Q: The target is a SpoIIAA family protein from Shewanella: MVSFNQQGINCTVSGCLDQEAVRSLWNGRSSILDPDTAFLWLSEIEYCDSAGVAFLLELVSTFAAKGASLKLVSPSEQLKKFIILYDLNDFFIEEAK

The starting antibody Fv is: VH: EVQLVESGGGLVQPKGSLKLSCAASGFTFSSLGMNWVRQAPGKGLEWVARITVKDGGYVTYYADSVKDRFTISRDDSQSMLYLQMNNLKTEDTAMYYCVRTNFDYWGQGTSVTVSS VL: DIQMTQSPASLSASVGETVTITCRASGNIKSELAWFQQKQGKSPQLLVYNAGYLADGVPSRFSGSGSGTQYSLKINSLQPEDFGSYYCQHMYNYLFTFGGGTKLEIK

Co-folded model of the target and the binder:
């Protein structure tokens, strides 16, 4: 089960963001995040597949289309491997080293 | 290209009123929440107020120091942010900044002086 | 409300030195903390968001760290343009409280 926990301008995603979760979320996707959300925190995602990544990028695109900048931050270790494999680093923000 | 330009500052007596404006350009203003932040001379930063977007119900938030005296509002059709300041006190003397939702862009500020 | 205690209030350092500024929150802010730089006579600029993520265009000599109630900003190999004031701010709720600031001066 995937969940979204809104806290101020931050929202934390937790659980499993997979094809089944995306299917159930798709029709309501414009209402999942408060419209004023600035940061989507990904460290609590236990599992994410290609449908889940596509869903996250769709949220970023939706915010960009309205002129907002939704930042995807702190991807989990499992998600980082997916990001590297498919060369998606430009869509996710890492800590400075 | 993002620009936030504050105006409306000036000298005002205690218990007076003043309305600050912020003209926004270079982004879709109606899609982003906005803040006011102030800085008293020689002092640090103090967040003052926030207003969300239309789709979120234009919800407003205020620091305790200004509650019931200040009103934040916006006009999305003109890309304008406002701060109505009533019952002004000398401690309200500061540079007032217009600031975007995630604090990534700040205007240059408008100066407010509350003095007898 | 969550209070932010920033230290030191002022700091003198030479170009090339490494400095660390700290911020303590009165309650757990779950890494929802930002750092700002303000040069004399200028508006503040965002350096770090969510404790450790650099804003666009910020040099990698800046780094943020911390969790819970304790946070730090580290500036490696100070450059002349780094002198000024630094502020932390929590973003944990809609009240966005700032720390008291740290003035970084050239020695």
């Amino acid at each position: 089960m995937v969940s979204f926990n809104q806290q101020g301008i931050n929202c934390t995603v937790s659980g499993c963001l997979d094809q089944e979760a995306v299917r159930s979320l798709w029709n309501g996707r414009s209402s999942i995040l408060d419209p004023d959300t600035a940061f989507l925190w990904l460290s609590e995602i236990e599992y994410c597949d290609s449908a889940g990544v596509a869903f996250l990028l769709e949220l970023v695109s939706t915010f960009a289309a309205k002129g907002a900048s939704l930042k995807l931050v702190s991807p989990s270790e499992q998600l980082k491997k997916f990001i590297i494999l498919y060369d998606l680093n430009d869509f996710f923000i890492e800590e400075a080293k | 290209e993002v620009q936030l330009v504050e105006s409306g500052g000036g000298l005002v007596q205690p218990k007076g009123s003043l309305k600050l404006s912020c003209a926004a350009s270079g982004f879709t203003f109606s899609s982003l929440g906005m803040n006011w932040v102030r800085q008293a001379p020689g002092k640090g930063l103090e967040w003052v107020a926030r207003i969300t977007v239309k789709d979120g119900g234009y919800v407003t938030y205020y620091a305790d120091s200004v509650k019931d005296r200040f009103t934040i509002s916006r006009d999305d059709s003109q890309s304008m942010l406002y701060l109505q300041m009533n019952n002004l006190k000398t401690e309200d003397t500061a540079m007032y900044y217009c600031v975007r939702t995630n604090f990534d862009y700040w205007g240059q500020g408008t100066s407010v002086t509350v003095s007898s | 409300d969550i209070q932010m205690t920033q230290s030191p209030a002022s700091l003198s350092a030479s170009v090339g030195e490494t400095v660390t500024i700290t911020c303590r929150a009165s309650g757990n802010i779950k890494s929802e903390l930002a750092w700002f730089q303000q040069k004399q006579g200028k508006s503040p600029q965002l350096l770090v968001y969510n404790a450790g993520y650099l804003a666009d265009g910020v040099p990698s000599r800046f780094s943020g760290s911390g969790s819970g109630t304790q946070y730090s900003l580290k500036i490696n190999s100070l450059q002349p343009e780094d002198f000024g004031s630094y502020y932390c701010q929590h973003m944990y709720n809609y009240l966005f409280t700032f720390g008291g600031g740290t003035k970084l001066e050239i020695k």

All structures and binding effects discussed here are predicted, and none is measured.

With each chain numbered sequentially, what does VH T101Q do?

A: Predicted binding is weaker. In CDR-H3, threonine hydrogen-bonds to target D36. The longer glutamine may fit poorly in this setting, but the variant has no reliable pose to confirm that.

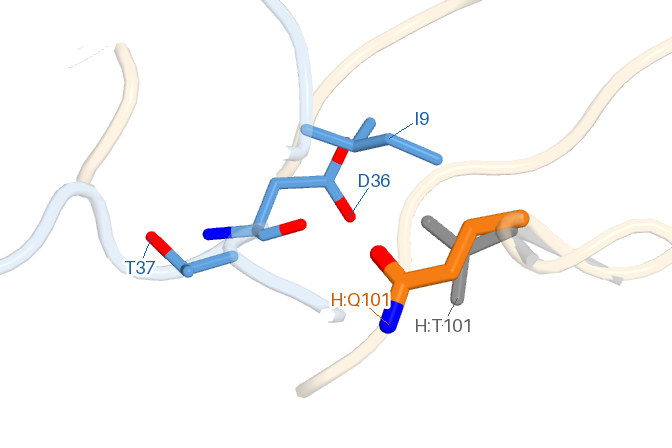
VH T101Q overlaid on the earlier pose near target I9, D36 and T37, with the old side chain gray, the new orange and the target blue. These views use one predicted model apiece and draw its polar contacts as dashes; the discussion ignores those that don't recur across predictions.

Q: What about VH R50K?

A: It is expected to reduce affinity. The CDR-H2 arginine forms a salt bridge with target D36. Lysine cannot be placed with confidence; it keeps the charge but may lack the necessary reach and geometry.

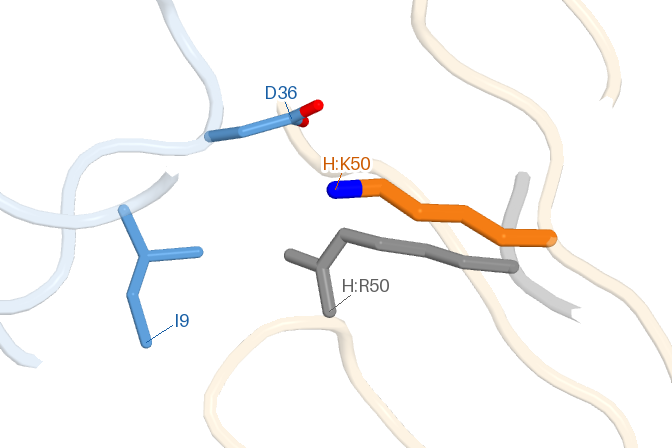
VH R50K beside target I9 and D36.

Q: And VL F96Y?

A: The modelled interaction gets weaker, leaving the pose uncertain. This CDR-L3 phenylalanine rests against target I9, where an added hydroxyl may suit the nonpolar contact poorly.

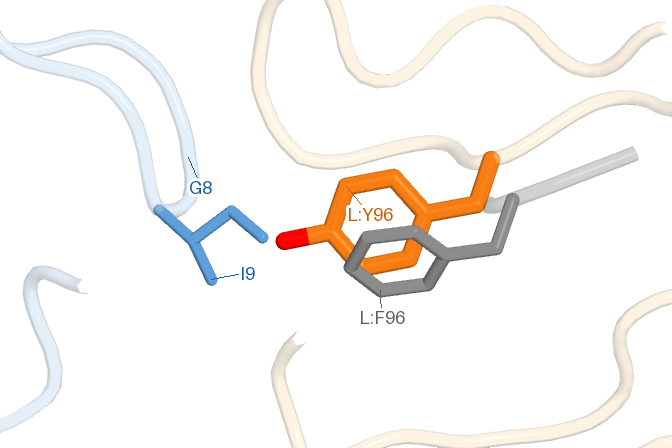
VL F96Y beside target G8 and I9.

Q: How does VL Y53M + M91L + F96Y fare?

A: It is predicted to destabilize the complex, and its contacts are unresolved. VL Y53 in CDR-L2 spans target W41, V73 and I93 through E95 and hydrogen-bonds to S74, whereas VL M91 only grazes the target. VL F96Y is unfavorable alone, so the other swaps cannot be judged.

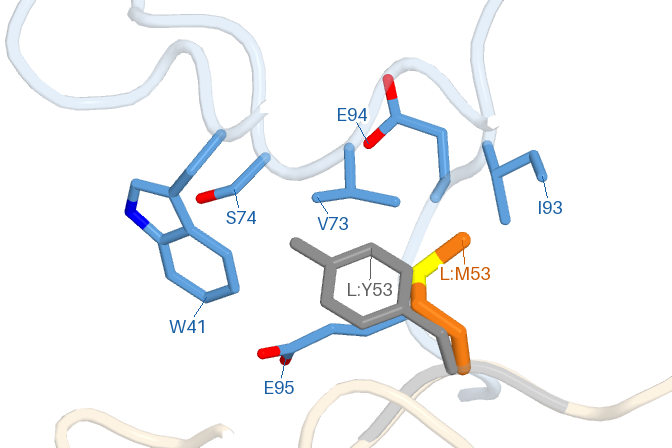
VL Y53M overlaid on the earlier pose near target W41, V73, S74 and I93.

Q: What happens with VH G33L + R50Y and VL Y53R together?

A: Predicted binding is weaker, with no dependable pose. The VH G33 backbone and VH R50 side chain both hold target D36. Losing the salt bridge is a plausible cause, though the added leucine bulk or the changed VL Y53 contact could contribute.

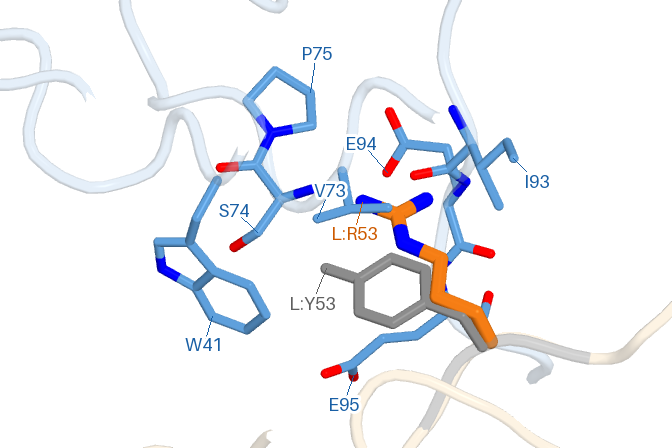
VL Y53R overlaid on the earlier pose near target W41, V73, I93 and E95.

Q: And VH S31F with VL L54Y + Y94N?

A: The modelled interface deteriorates. VH S31 and VL Y94 hydrogen-bond to the backbones of target K66 and G8, respectively, and VL L54 touches target A96. The swaps remove both bonding hydroxyls, but the new arrangement is too uncertain to assign blame.

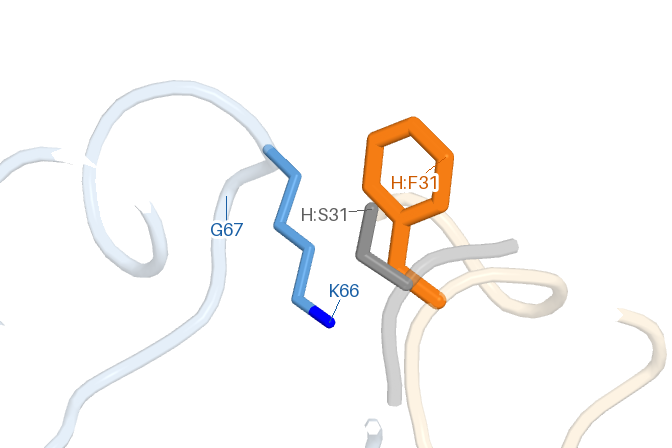
VH S31F beside target K66 and G67.

Q: What does VL Y49V + Y53R + L54M do?

A: It is expected to reduce affinity. Framework residue VL Y49 lies against target F39 and I93, next to the patch under VL Y53. Removing both rings may cost nonpolar packing, although no clear pose emerges.

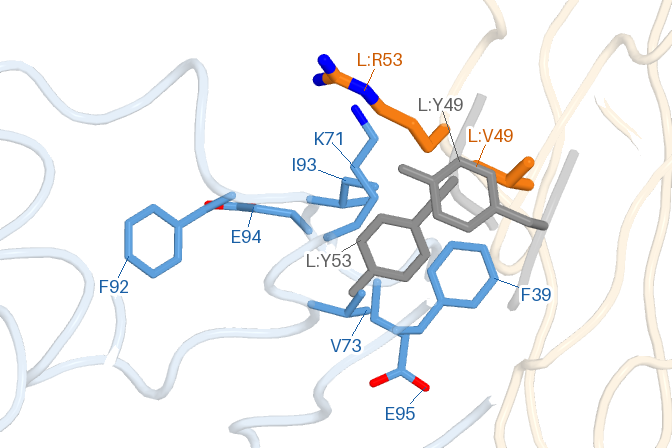
VL Y49V + Y53R near target F39, K71, V73 and I93.

Q: What about VH N102Y?

A: Predicted binding is much stronger, and this becomes the baseline. The CDR-H3 asparagine packs only against target F39, while tyrosine also reaches A38 and K71, probably covering that surface better with its broad ring. Elsewhere, VL E32 gains contact with target W41, CDR-H1 packing shifts toward target G67 and A68, and VL Y92 loses a backbone hydrogen bond.

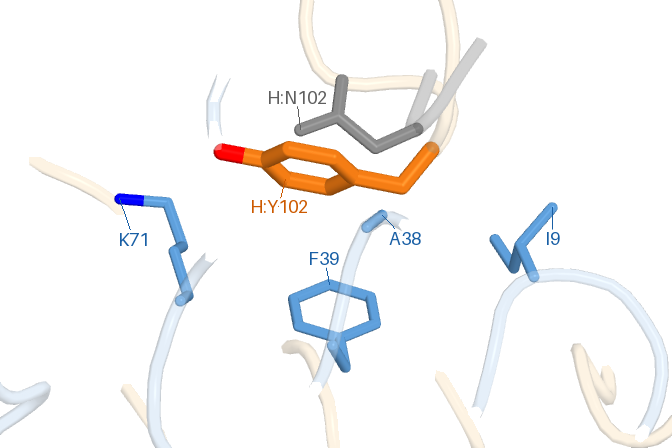
VH N102Y beside target A38, F39 and K71.

Q: From that baseline, how does VL Y49T + Y92F + Y94D fare?

A: The modelled interaction gets far weaker, with no trustworthy pose. In the baseline, VL Y49 contacts target F39 and K71, VL Y92 meets target Q7, and VL Y94 hydrogen-bonds to target D36. Lost ring packing and repulsion between aspartates could both matter.

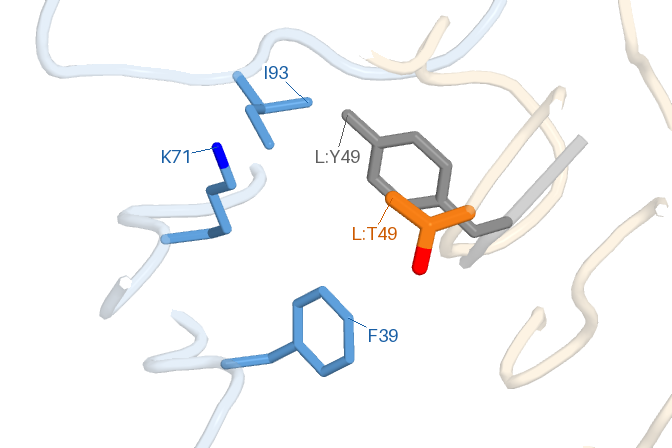
VL Y49T beside target F39, K71 and I93.

Q: And VL K30Y + G52R + Y92S?

A: It is predicted to destabilize the complex greatly. VL K30 only brushes target W41, but the VL G52 backbone bonds to that of target A96, and VL Y92 covers target Q7. Arginine may crowd its site and serine leave a gap, though neither can be located reliably.

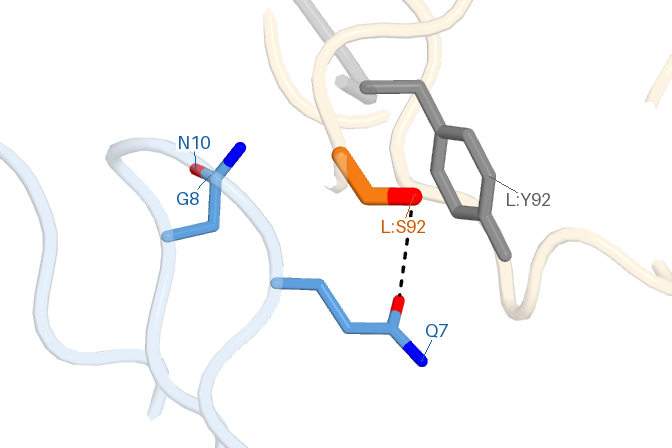
VL Y92S beside target Q7, G8 and N10.

Q: What does VL N50Y do?

A: Predicted binding is weaker. This CDR-L2 position keeps target F39 and W41 and adds V73, while VL S31 loses its contact with W41. The large ring may disturb its neighbors' packing.

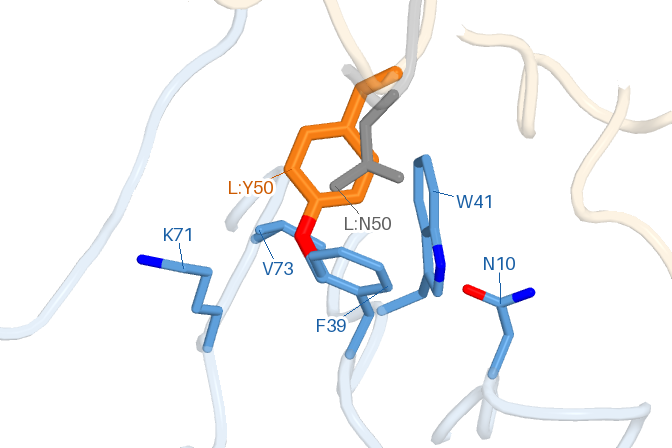
VL N50Y beside target F39, W41 and V73.

Q: How about VH S31A with VL S31I + F96Y?

A: The modelled interface deteriorates sharply, and the pose is unresolved. Alanine lacks the hydroxyl that bonds to the target K66 backbone, isoleucine adds bulk beside target W41, and VL F96Y is already unfavorable in the starting design. Their shares cannot be separated.

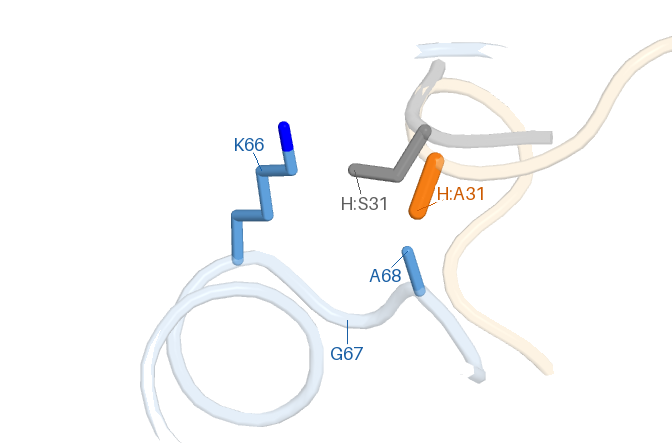
VH S31A overlaid on the earlier pose near target K66, G67 and A68.

Q: What happens with VL E32Q + M91Q + Y94F?

A: It is expected to reduce affinity. Both glutamines preserve hydrogen bonds to target N10, VL Q91 through its backbone. Phenylalanine still covers target G8 and I9 but cannot bond to D36. That loss may matter, as may the lost contacts of VH T52 with target D36 and VH Y102 with target F39.

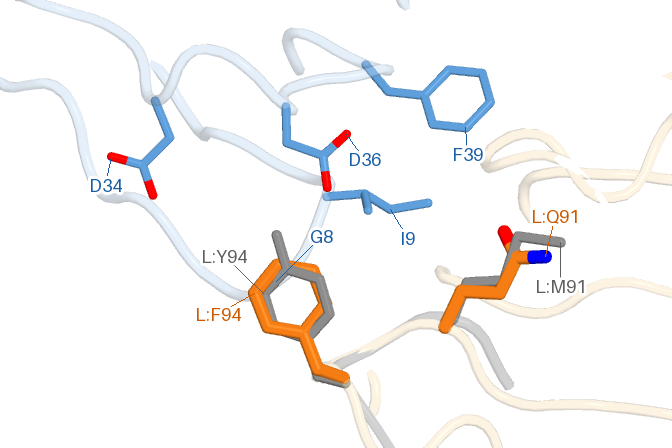
VL M91Q + Y94F near target G8, I9, D36 and F39.

Q: And VL E32Q alone?

A: The modelled interaction gets stronger, making this the baseline. The CDR-L1 residue still bonds to target N10 and touches W41, so contacts do not explain the gain; a neutral amide may be easier to bury. This points to VL M91Q, VL Y94F or both as the previous variant's problem.

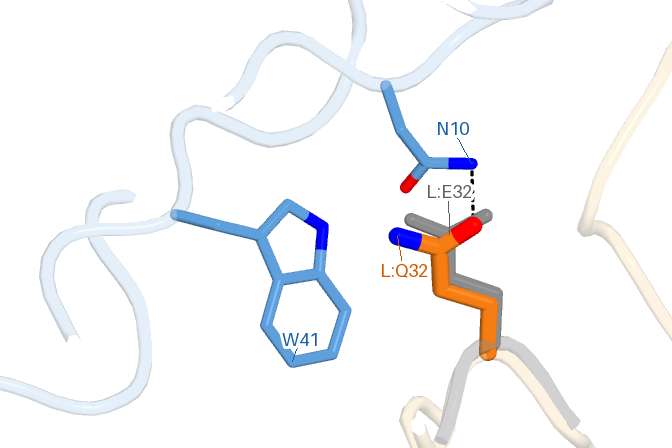
VL E32Q beside target N10 and W41.

Q: What does VH Y102F do?

A: Predicted binding is essentially unchanged, and tyrosine stays. Phenylalanine meets the same target residues, A38, F39 and K71, suggesting that the ring matters more than the hydroxyl.

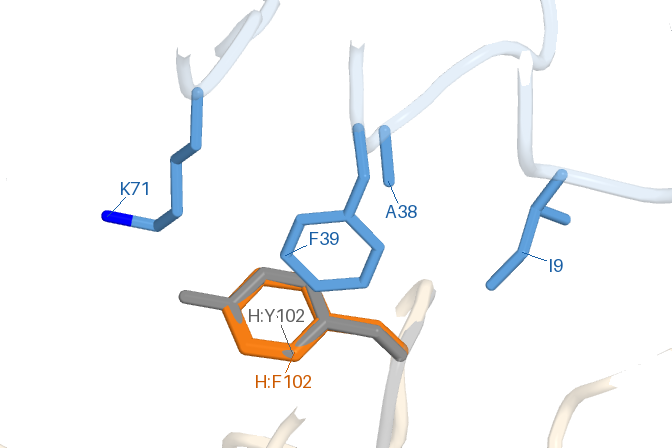
VH Y102F beside target A38, F39 and K71.

Q: What about VL Y92D?

A: It is predicted to destabilize the complex. The CDR-L3 aspartate keeps contact with target Q7 and gains a hydrogen bond to N10, but VL Q32 loses its own, perhaps through competition. VH G33 also loses its bond to target D36, and new bonds elsewhere apparently do not compensate.

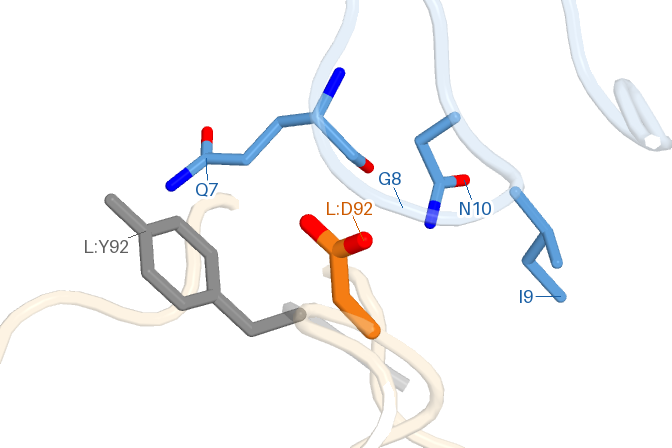
VL Y92D beside target Q7 and N10.

Q: How does VH Y102E with VL Y49A + L54P fare?

A: Predicted binding is much weaker. Glutamate gains a salt bridge to target K71 and proline still touches target A96, but alanine gives up packing against target F39, K71 and I93. The charge pair seems a poor trade for two aromatic rings, though no swap is isolated.

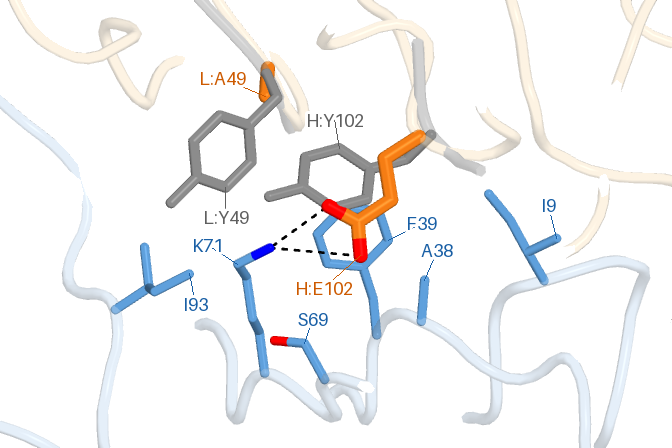
VH Y102E and VL Y49A near target A38, F39, K71 and I93.

Q: And VH T101Q with VL N50V + Y53T?

A: This is expected to enhance affinity and becomes the baseline. Valine keeps target F39 and W41 and adds V73, threonine retains only target I93, and glutamine makes just glancing contact. VL G52 and L54 release target A96, while VL G66 gains a backbone bond to target K97 and VL M91 packs against target I9.

Compact valine may fit where tyrosine at VL 50 does not, but no single swap earns the credit. VH T101Q, unfavorable in the starting design, may be tolerated here or simply outweighed.

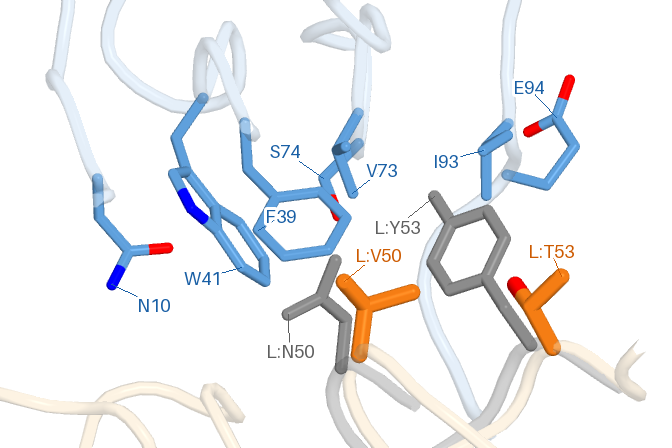
VL N50V + Y53T near target F39, W41, V73 and I93.

Q: Which design is best overall?

A: The current baseline, carrying VH T101Q + N102Y and VL E32Q + N50V + Y53T. Its predicted binding is far stronger than the starting design's, and its interface is modelled with confidence.

Its sequence is: VH: EVQLVESGGGLVQPKGSLKLSCAASGFTFSSLGMNWVRQAPGKGLEWVARITVKDGGYVTYYADSVKDRFTISRDDSQSMLYLQMNNLKTEDTAMYYCVRQYFDYWGQGTSVTVSS VL: DIQMTQSPASLSASVGETVTITCRASGNIKSQLAWFQQKQGKSPQLLVYVAGTLADGVPSRFSGSGSGTQYSLKINSLQPEDFGSYYCQHMYNYLFTFGGGTKLEIK

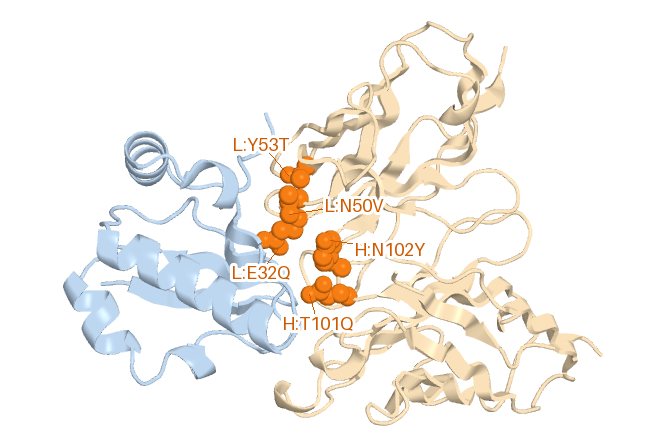
The whole final complex, with the target pale blue, the binder pale orange and the changed side chains as orange spheres.

Q: What does this target want from a binder?

A: The predictions favor an aromatic ring at VH 102 against target A38, F39 and K71, and neutral glutamine at VL 32 beside target N10 and W41. They also favor keeping the network around target D36: the VH R50 salt bridge, the VH G33 backbone and probably the VL Y94 hydroxyl. Phenylalanine at VL 96 suits target I9. With less certainty, since the evidence comes from combined swaps, they favor tyrosine at VL 49 and compact valine at VL 50 paired with threonine at VL 53.

They disfavor lysine at VH 50, tyrosine at VL 50 or VL 96, and aspartate at VL 92. An added contact or salt bridge does not ensure stronger predicted binding when existing packing or hydrogen bonds are lost along the way.